Client: The target is a small ubiquitin-related modifier from Onchocercidae: MADQSQASCKTTGNNNTATGPAPASSSEYIKLRVVGQDSNEVHFRVKFGTSMGKLKKSYADRMGVDVGSLRFLFDGRRINDEDTPKTLEIEEDDIIEVSEFHVDSKAQLFL

The starting nanobody is: QVQLVESGGGLVQPGGSLRLSCAASGSSLIHHTVGWYRQAPGEQRESVASMNAGGSTEYADSVKGRFTISRDNAKNTVALQMNSLKPEDTAVYYCHAYRITRKSYSFYWGQGTQVTVSS

A model of the two together, with the target as the first chain:
Amino acid sequence: MADQSQASCKTTGNNNTATGPAPASSSEYIKLRVVGQDSNEVHFRVKFGTSMGKLKKSYADRMGVDVGSLRFLFDGRRINDEDTPKTLEIEEDDIIEVSEFHVDSKAQLFL
Amino acid sequence: QVQLVESGGGLVQPGGSLRLSCAASGSSLIHHTVGWYRQAPGEQRESVASMNAGGSTEYADSVKGRFTISRDNAKNTVALQMNSLKPEDTAVYYCHAYRITRKSYSFYWGQGTQVTVSS
Repeated sequence: MADQSQASCKTTGNNNTATGPAPASSSEYIKLRVVGQDSNEVHFRVKFGTSMGKLKKSYADRMGVDVGSLRFLFDGRRINDEDTPKTLEIEEDDIIEVSEFHVDSKAQLFL
Repeated sequence: QVQLVESGGGLVQPGGSLRLSCAASGSSLIHHTVGWYRQAPGEQRESVASMNAGGSTEYADSVKGRFTISRDNAKNTVALQMNSLKPEDTAVYYCHAYRITRKSYSFYWGQGTQVTVSS
């Protein structure tokens, strides 16, 4: 006698929906502290998968400067646009350094 | 706890040179980014030159090729050699040092030294 009750149960992947911790990169936020050379500090909440280029642009827009005039460093390393908090291994409350070189800011940044 | 004291400012003719010096006391600057900022009357303070702890330098476009930042870790000093000075370089020049780590930061400013470029 063929017992089909077990066969129908295994075709779904419904078996284990409560698995170990899901990757947090797309649904978990961390707070980053962006600190300028004059000690001003701006806080961002970003997901682990967020492009750092988006953070750079958001910071530049908030400060009224061109993003190309800014350099962002984490732990001594230049942050590239394609980096993410995950690839940089950034943790909660970690500090990102930003510097403002190569800009005549008043004349060029006034819209 | 760190104190920065600038010296070497003064009056100079266009095309002349000055060397600014900044002496630090209270702690070593060996792990700090050091730099020079300037502020002309009615303007915002702007970065002129900086050097990180690894010796990498950056300069404002307006001074590139004319100014050179250096440091002497044994004497705990920072210098700015300013050549081919222009009236536009007239400002109060500030020594600046900072250290930013993953979890903390410290920032220090000097009181400034006046540089006046005038014929």

Where do they meet?

Consultant: On target strands carrying V35, R71, I95 and E97, and loops carrying Q37, F74 and the acidic E91 and D94. The binder mostly uses CDR3, including its residues 96 to 107, with each chain numbered sequentially. All structures and binding outcomes here are computed, not measured.

Client: Would swapping the starting design for the Y98F mutant improve our hit?

Consultant: No, it is predicted to be a lateral change. Binder Y98 lies against target Q37 and hydrogen-bonds to it. Phenylalanine keeps the packing without the bond, in a shifted pose, so the hydroxyl seems dispensable. The starting design remains the parent, our best so far.

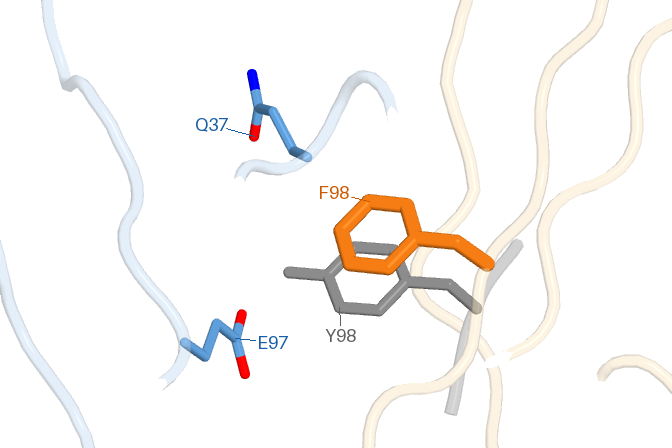
Y98F near target Q37 and E97, with the old side chain gray, the new one orange and target residues blue. Throughout, dashed lines are the polar contacts of just the one model drawn; the discussion ignores those that don't recur across predictions.

Client: Where does Y98F/K103I belong: stronger binder, weaker binder or no change?

Consultant: Weaker, by prediction. F98 again lacks the bond to Q37, and the pose moves. Binder K103 forms salt bridges with target E91 and D94, whereas isoleucine only grazes the surface. Since Y98F alone is neutral, the lost positive charge is the likely cause.

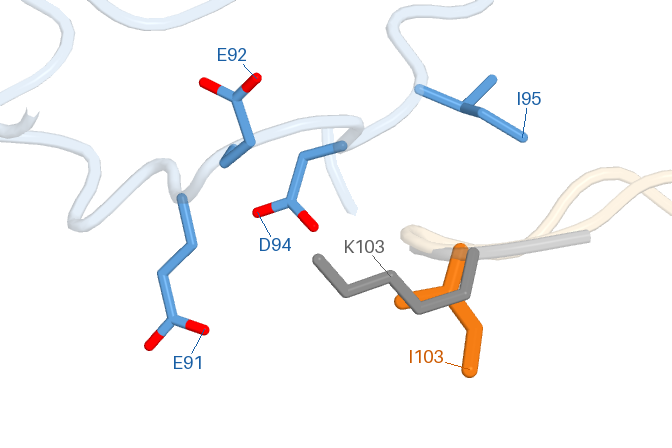
K103I near target E91, E92, D94 and I95.

Client: How would binding shift with Y98G/Y105A?

Consultant: It would probably strengthen greatly. Binder Y98 gives up its grip on target Q37, and Y105 its packing on V35 and hydrogen bond to E41. The small replacements hardly reach the target. In the new pose, binder T33 and I100 settle against Q37, although E58 loses its salt bridge to target R71. Removing bulk may let the loop seat better, but this mutant cannot divide the credit. It becomes the parent.

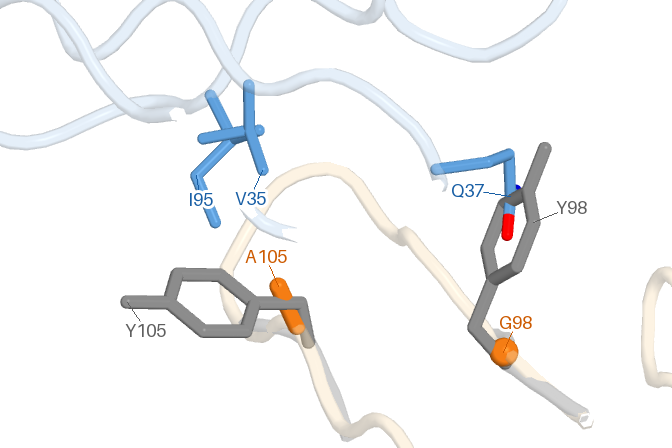
Y98G/Y105A near target V35, Q37 and I95, with the old binder overlaid on the new pose.

Client: Is R102E a stronger or weaker binder than this parent?

Consultant: Far weaker, as modelled. Binder R102 rests on target F74, forms salt bridges with E91 and D94, and hydrogen-bonds to the backbones of E89 and I95. The mutant has no reliable pose, plausibly because this acidic patch repels glutamate.

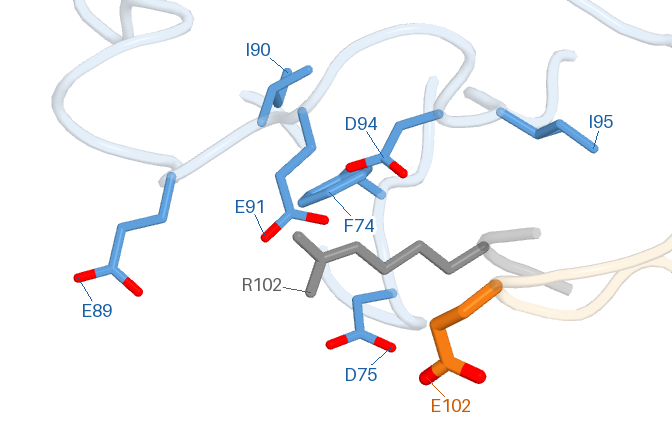
R102E overlaid on the parent's pose, near target F74, E91 and D94.

Client: Could T33L/R102Y give a tighter hold?

Consultant: No, the predicted hold is looser. In CDR1, leucine contacts target Q37 as threonine does. Y102 packs on target F74 and D75 and keeps the backbone bond to I95, but cannot form arginine's salt bridges. That loss is a reasonable suspect, though two replacements and a shifted pose blur the cause.

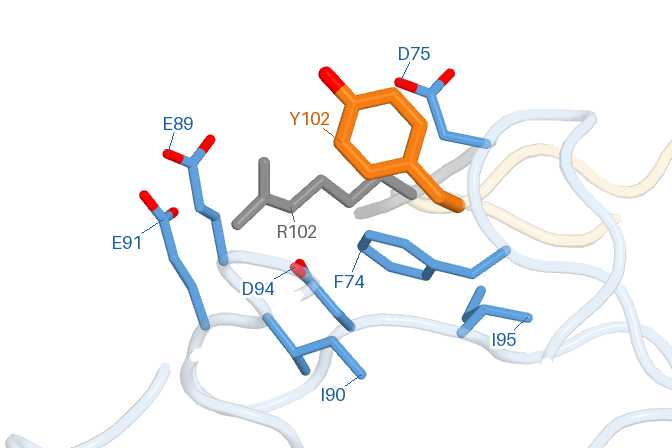
R102Y near target F74, D75, E91 and D94.

Client: Would I100K be a gain or a loss?

Consultant: A large predicted loss. Binder I100 nestles against target V35, G36, Q37 and E97, while the lysine mutant finds no convincing placement. E97 might seem a good partner for lysine, but this spot apparently favors a branched, nonpolar side chain.

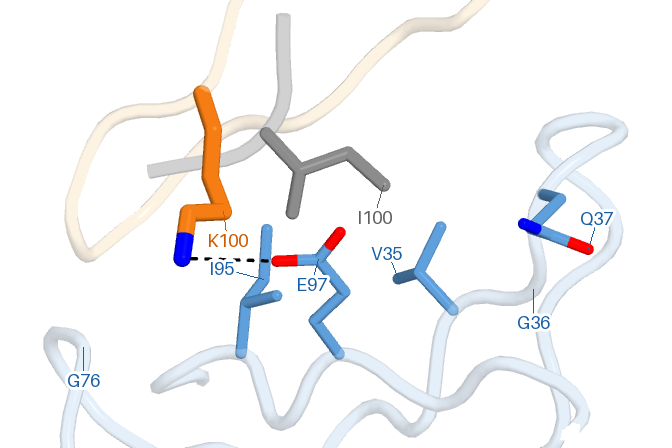
I100K near target V35, G36, Q37 and E97.

Client: Would trading the parent for E58R improve matters?

Consultant: Yes, the predictions show an improvement. In the parent, this CDR2 glutamate only leans on target H102. Arginine reaches target E100 and forms a salt bridge, which seems to outweigh sitting near the like charge of target R71. Binder H96 also gains packing on Q37. E58R joins the parent.

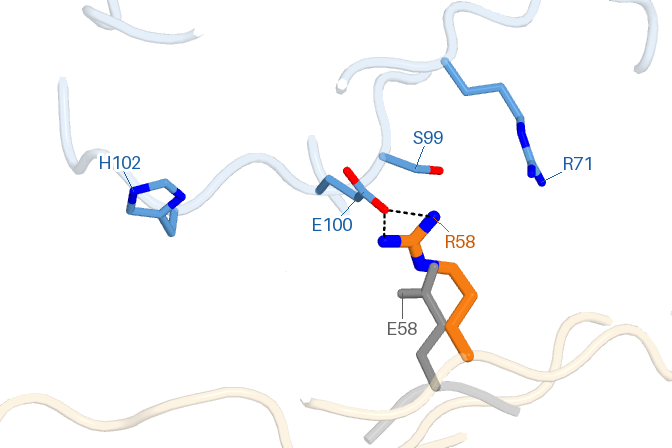
E58R near target R71, E100 and H102.

Client: Which bin does A105M fall into: stronger, weaker or unchanged?

Consultant: Much weaker, according to the models. Binder A105 just brushes target V35 and I95. Methionine might look able to extend that nonpolar contact, yet no dependable pose emerges. This arrangement may leave little room for a long side chain.

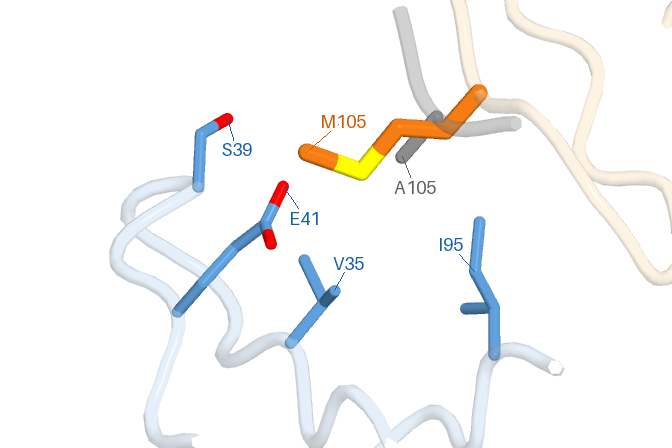
A105M near target V35, S39, E41 and I95.

Client: What would happen to binding with F107G?

Consultant: It would likely weaken sharply. The ring of binder F107 covers target V35, G36, Q37 and S39. Glycine leaves nothing to cover that stretch and makes the backbone more flexible, which may be why the complex cannot be modelled with confidence.

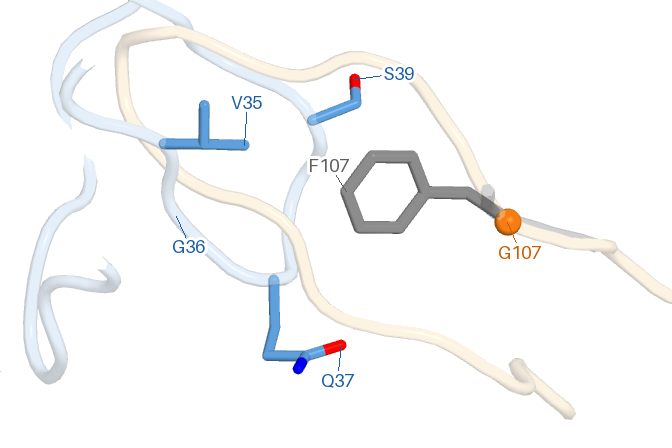
F107G overlaid on the parent's pose, near target V35, G36, Q37 and S39.

Client: Does N52D come out stronger or weaker than the parent?

Consultant: Stronger, in the predictions. Binder N52, in CDR2, has no consistent target contact. Aspartate is about the same size but charged, and forms a salt bridge with target R71. That apparently more than repays binder R102 losing its bridge to E91 and its packing on D94. N52D is carried forward.

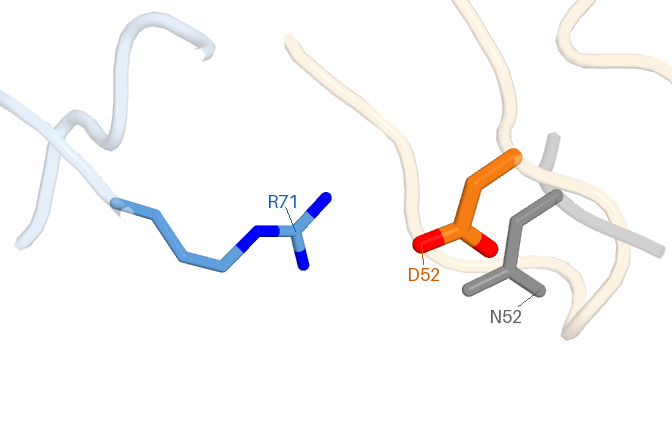
N52D beside target R71.

Client: Could F107A tighten the hold?

Consultant: No, a much looser hold is expected. Of the four target residues under the ring, alanine only skims S39. The pose shifts, and binder T33 and H96 let go of target Q37. Alanine is less flexible than glycine, so the missing ring is probably what hurts both mutants.

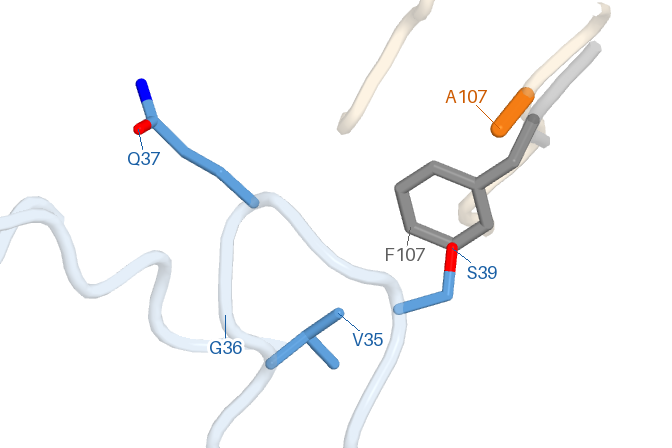
F107A near target V35, G36, Q37 and S39.

Client: Is G98Y a gain or a loss?

Consultant: A predicted loss. Binder G98 scarcely meets target Q37. The restored tyrosine packs against it, but binder T33, H96 and I100 all lose their own packing there. One large side chain seems to crowd out several useful neighbors, which supports a role for glycine in the earlier gain.

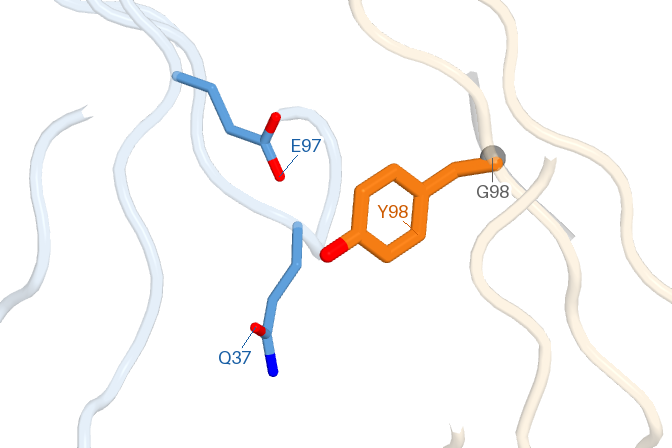
G98Y near target Q37 and E97.

Client: Would moving to S104P improve our hit?

Consultant: No, it is modelled as a major setback, with no trustworthy pose. Binder S104 has only a glancing contact with target I95, so contacts don't explain it. Proline restricts the backbone and removes its amide hydrogen, and may distort the turn carrying binder R102 and K103.

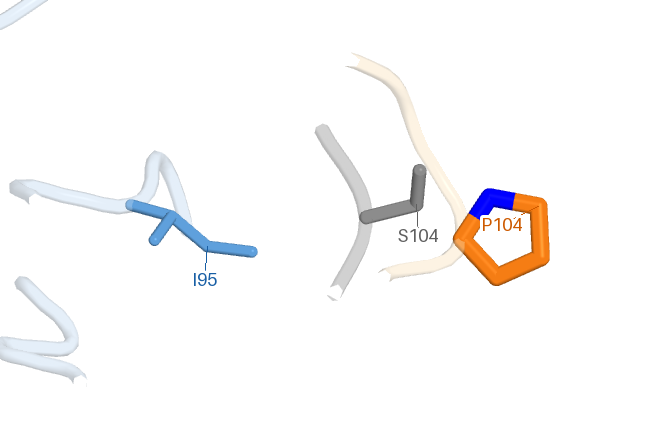
S104P overlaid on the parent's pose, near target I95.

Client: How would you class T101V/A105Y: stronger, weaker or no change?

Consultant: Far weaker, as computed. Binder position 101 loses its faint contact with target I95. Y105 adds packing on target V35, S39, E41 and I95, with hydrogen bonds to S39 and E41, but the pose shifts and binder T33 and H96 leave Q37. Bulk at 105 would fit the methionine result, though T101V may contribute.

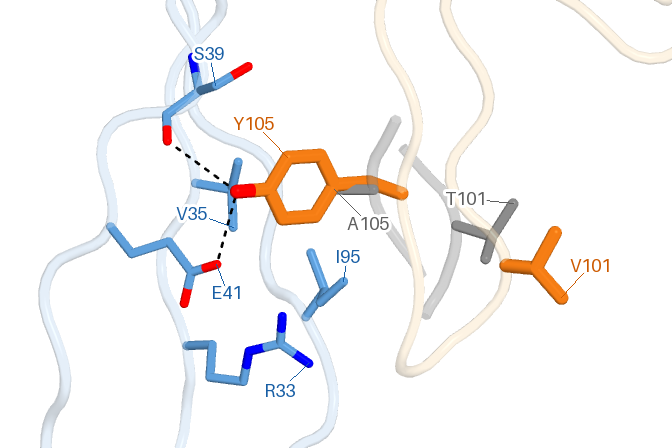
T101V/A105Y near target V35, S39, E41 and I95.

Client: How would binding respond to R102Y alone?

Consultant: It would likely weaken. In this parent, binder R102 forms salt bridges with target D75 and D94 and a hydrogen bond to the E89 backbone. Tyrosine loses these while keeping the F74 packing and I95 backbone bond. Alongside R102E, this suggests that positive charge suits the site best, a neutral ring less well and negative charge least.

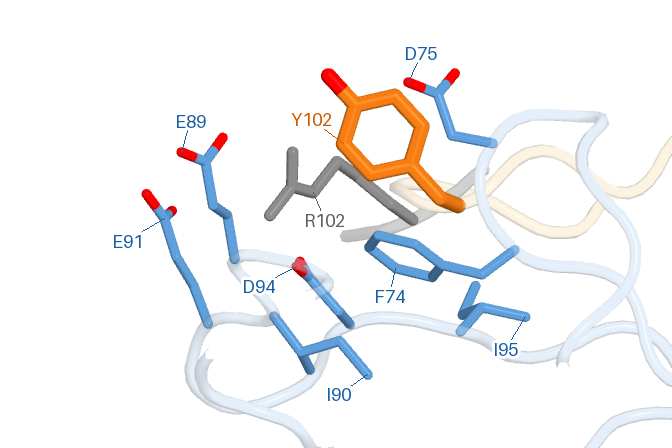
R102Y near target F74, D75, E89, D94 and I95.

Client: Is T101Y stronger or weaker than the parent?

Consultant: Much weaker, by prediction. Both threonine and tyrosine make only marginal contact with target I95. Binder R102 trades its salt bridge with target D75 for one with E91, but the contacts don't account for so large a drop. Threonine may help maintain the loop's shape.

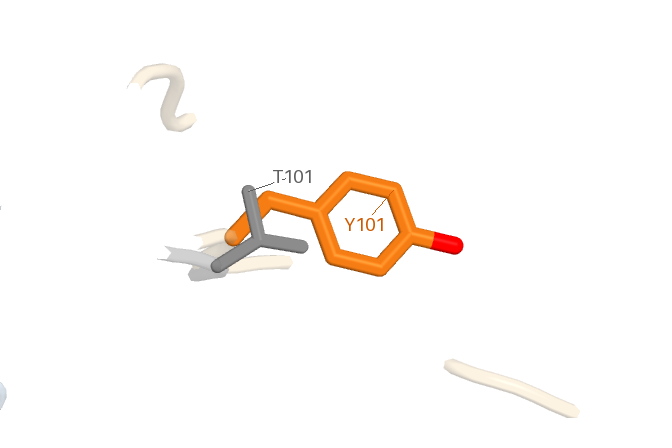
T101Y, with no target residue close enough to be drawn.

Client: Which design is best overall?

Consultant: N52D/E58R/Y98G/Y105A, predicted to bind far better than the start, with a confidently modelled interface: QVQLVESGGGLVQPGGSLRLSCAASGSSLIHHTVGWYRQAPGEQRESVASMDAGGSTRYADSVKGRFTISRDNAKNTVALQMNSLKPEDTAVYYCHAGRITRKSASFYWGQGTQVTVSS

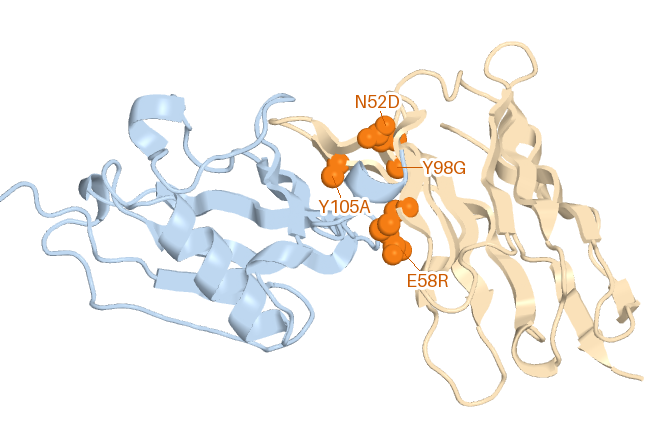
The final complex, with the target pale blue, the binder pale orange and side chains differing from the start as orange spheres.

Client: What does this target want from a binder?

Consultant: The predictions favor nonpolar cover over target V35 and Q37, supplied by branched I100 and aromatic F107, with binder T33 and H96 also meeting Q37. Small residues at binder 98 and probably 105 appear to make room for that fit.

They also favor matched charges around it: binder R102 and K103 facing the target's acidic D75, E91 and D94, binder D52 facing target R71, and binder R58 facing target E100.

They argue against removing the positive charge at binder 102 or 103, putting lysine at 100, shrinking 107, or adding bulk at 98 or 105. Binder T101 and S104 are best kept too: despite minimal contact, tyrosine at 101 and proline at 104 each bring a large predicted loss.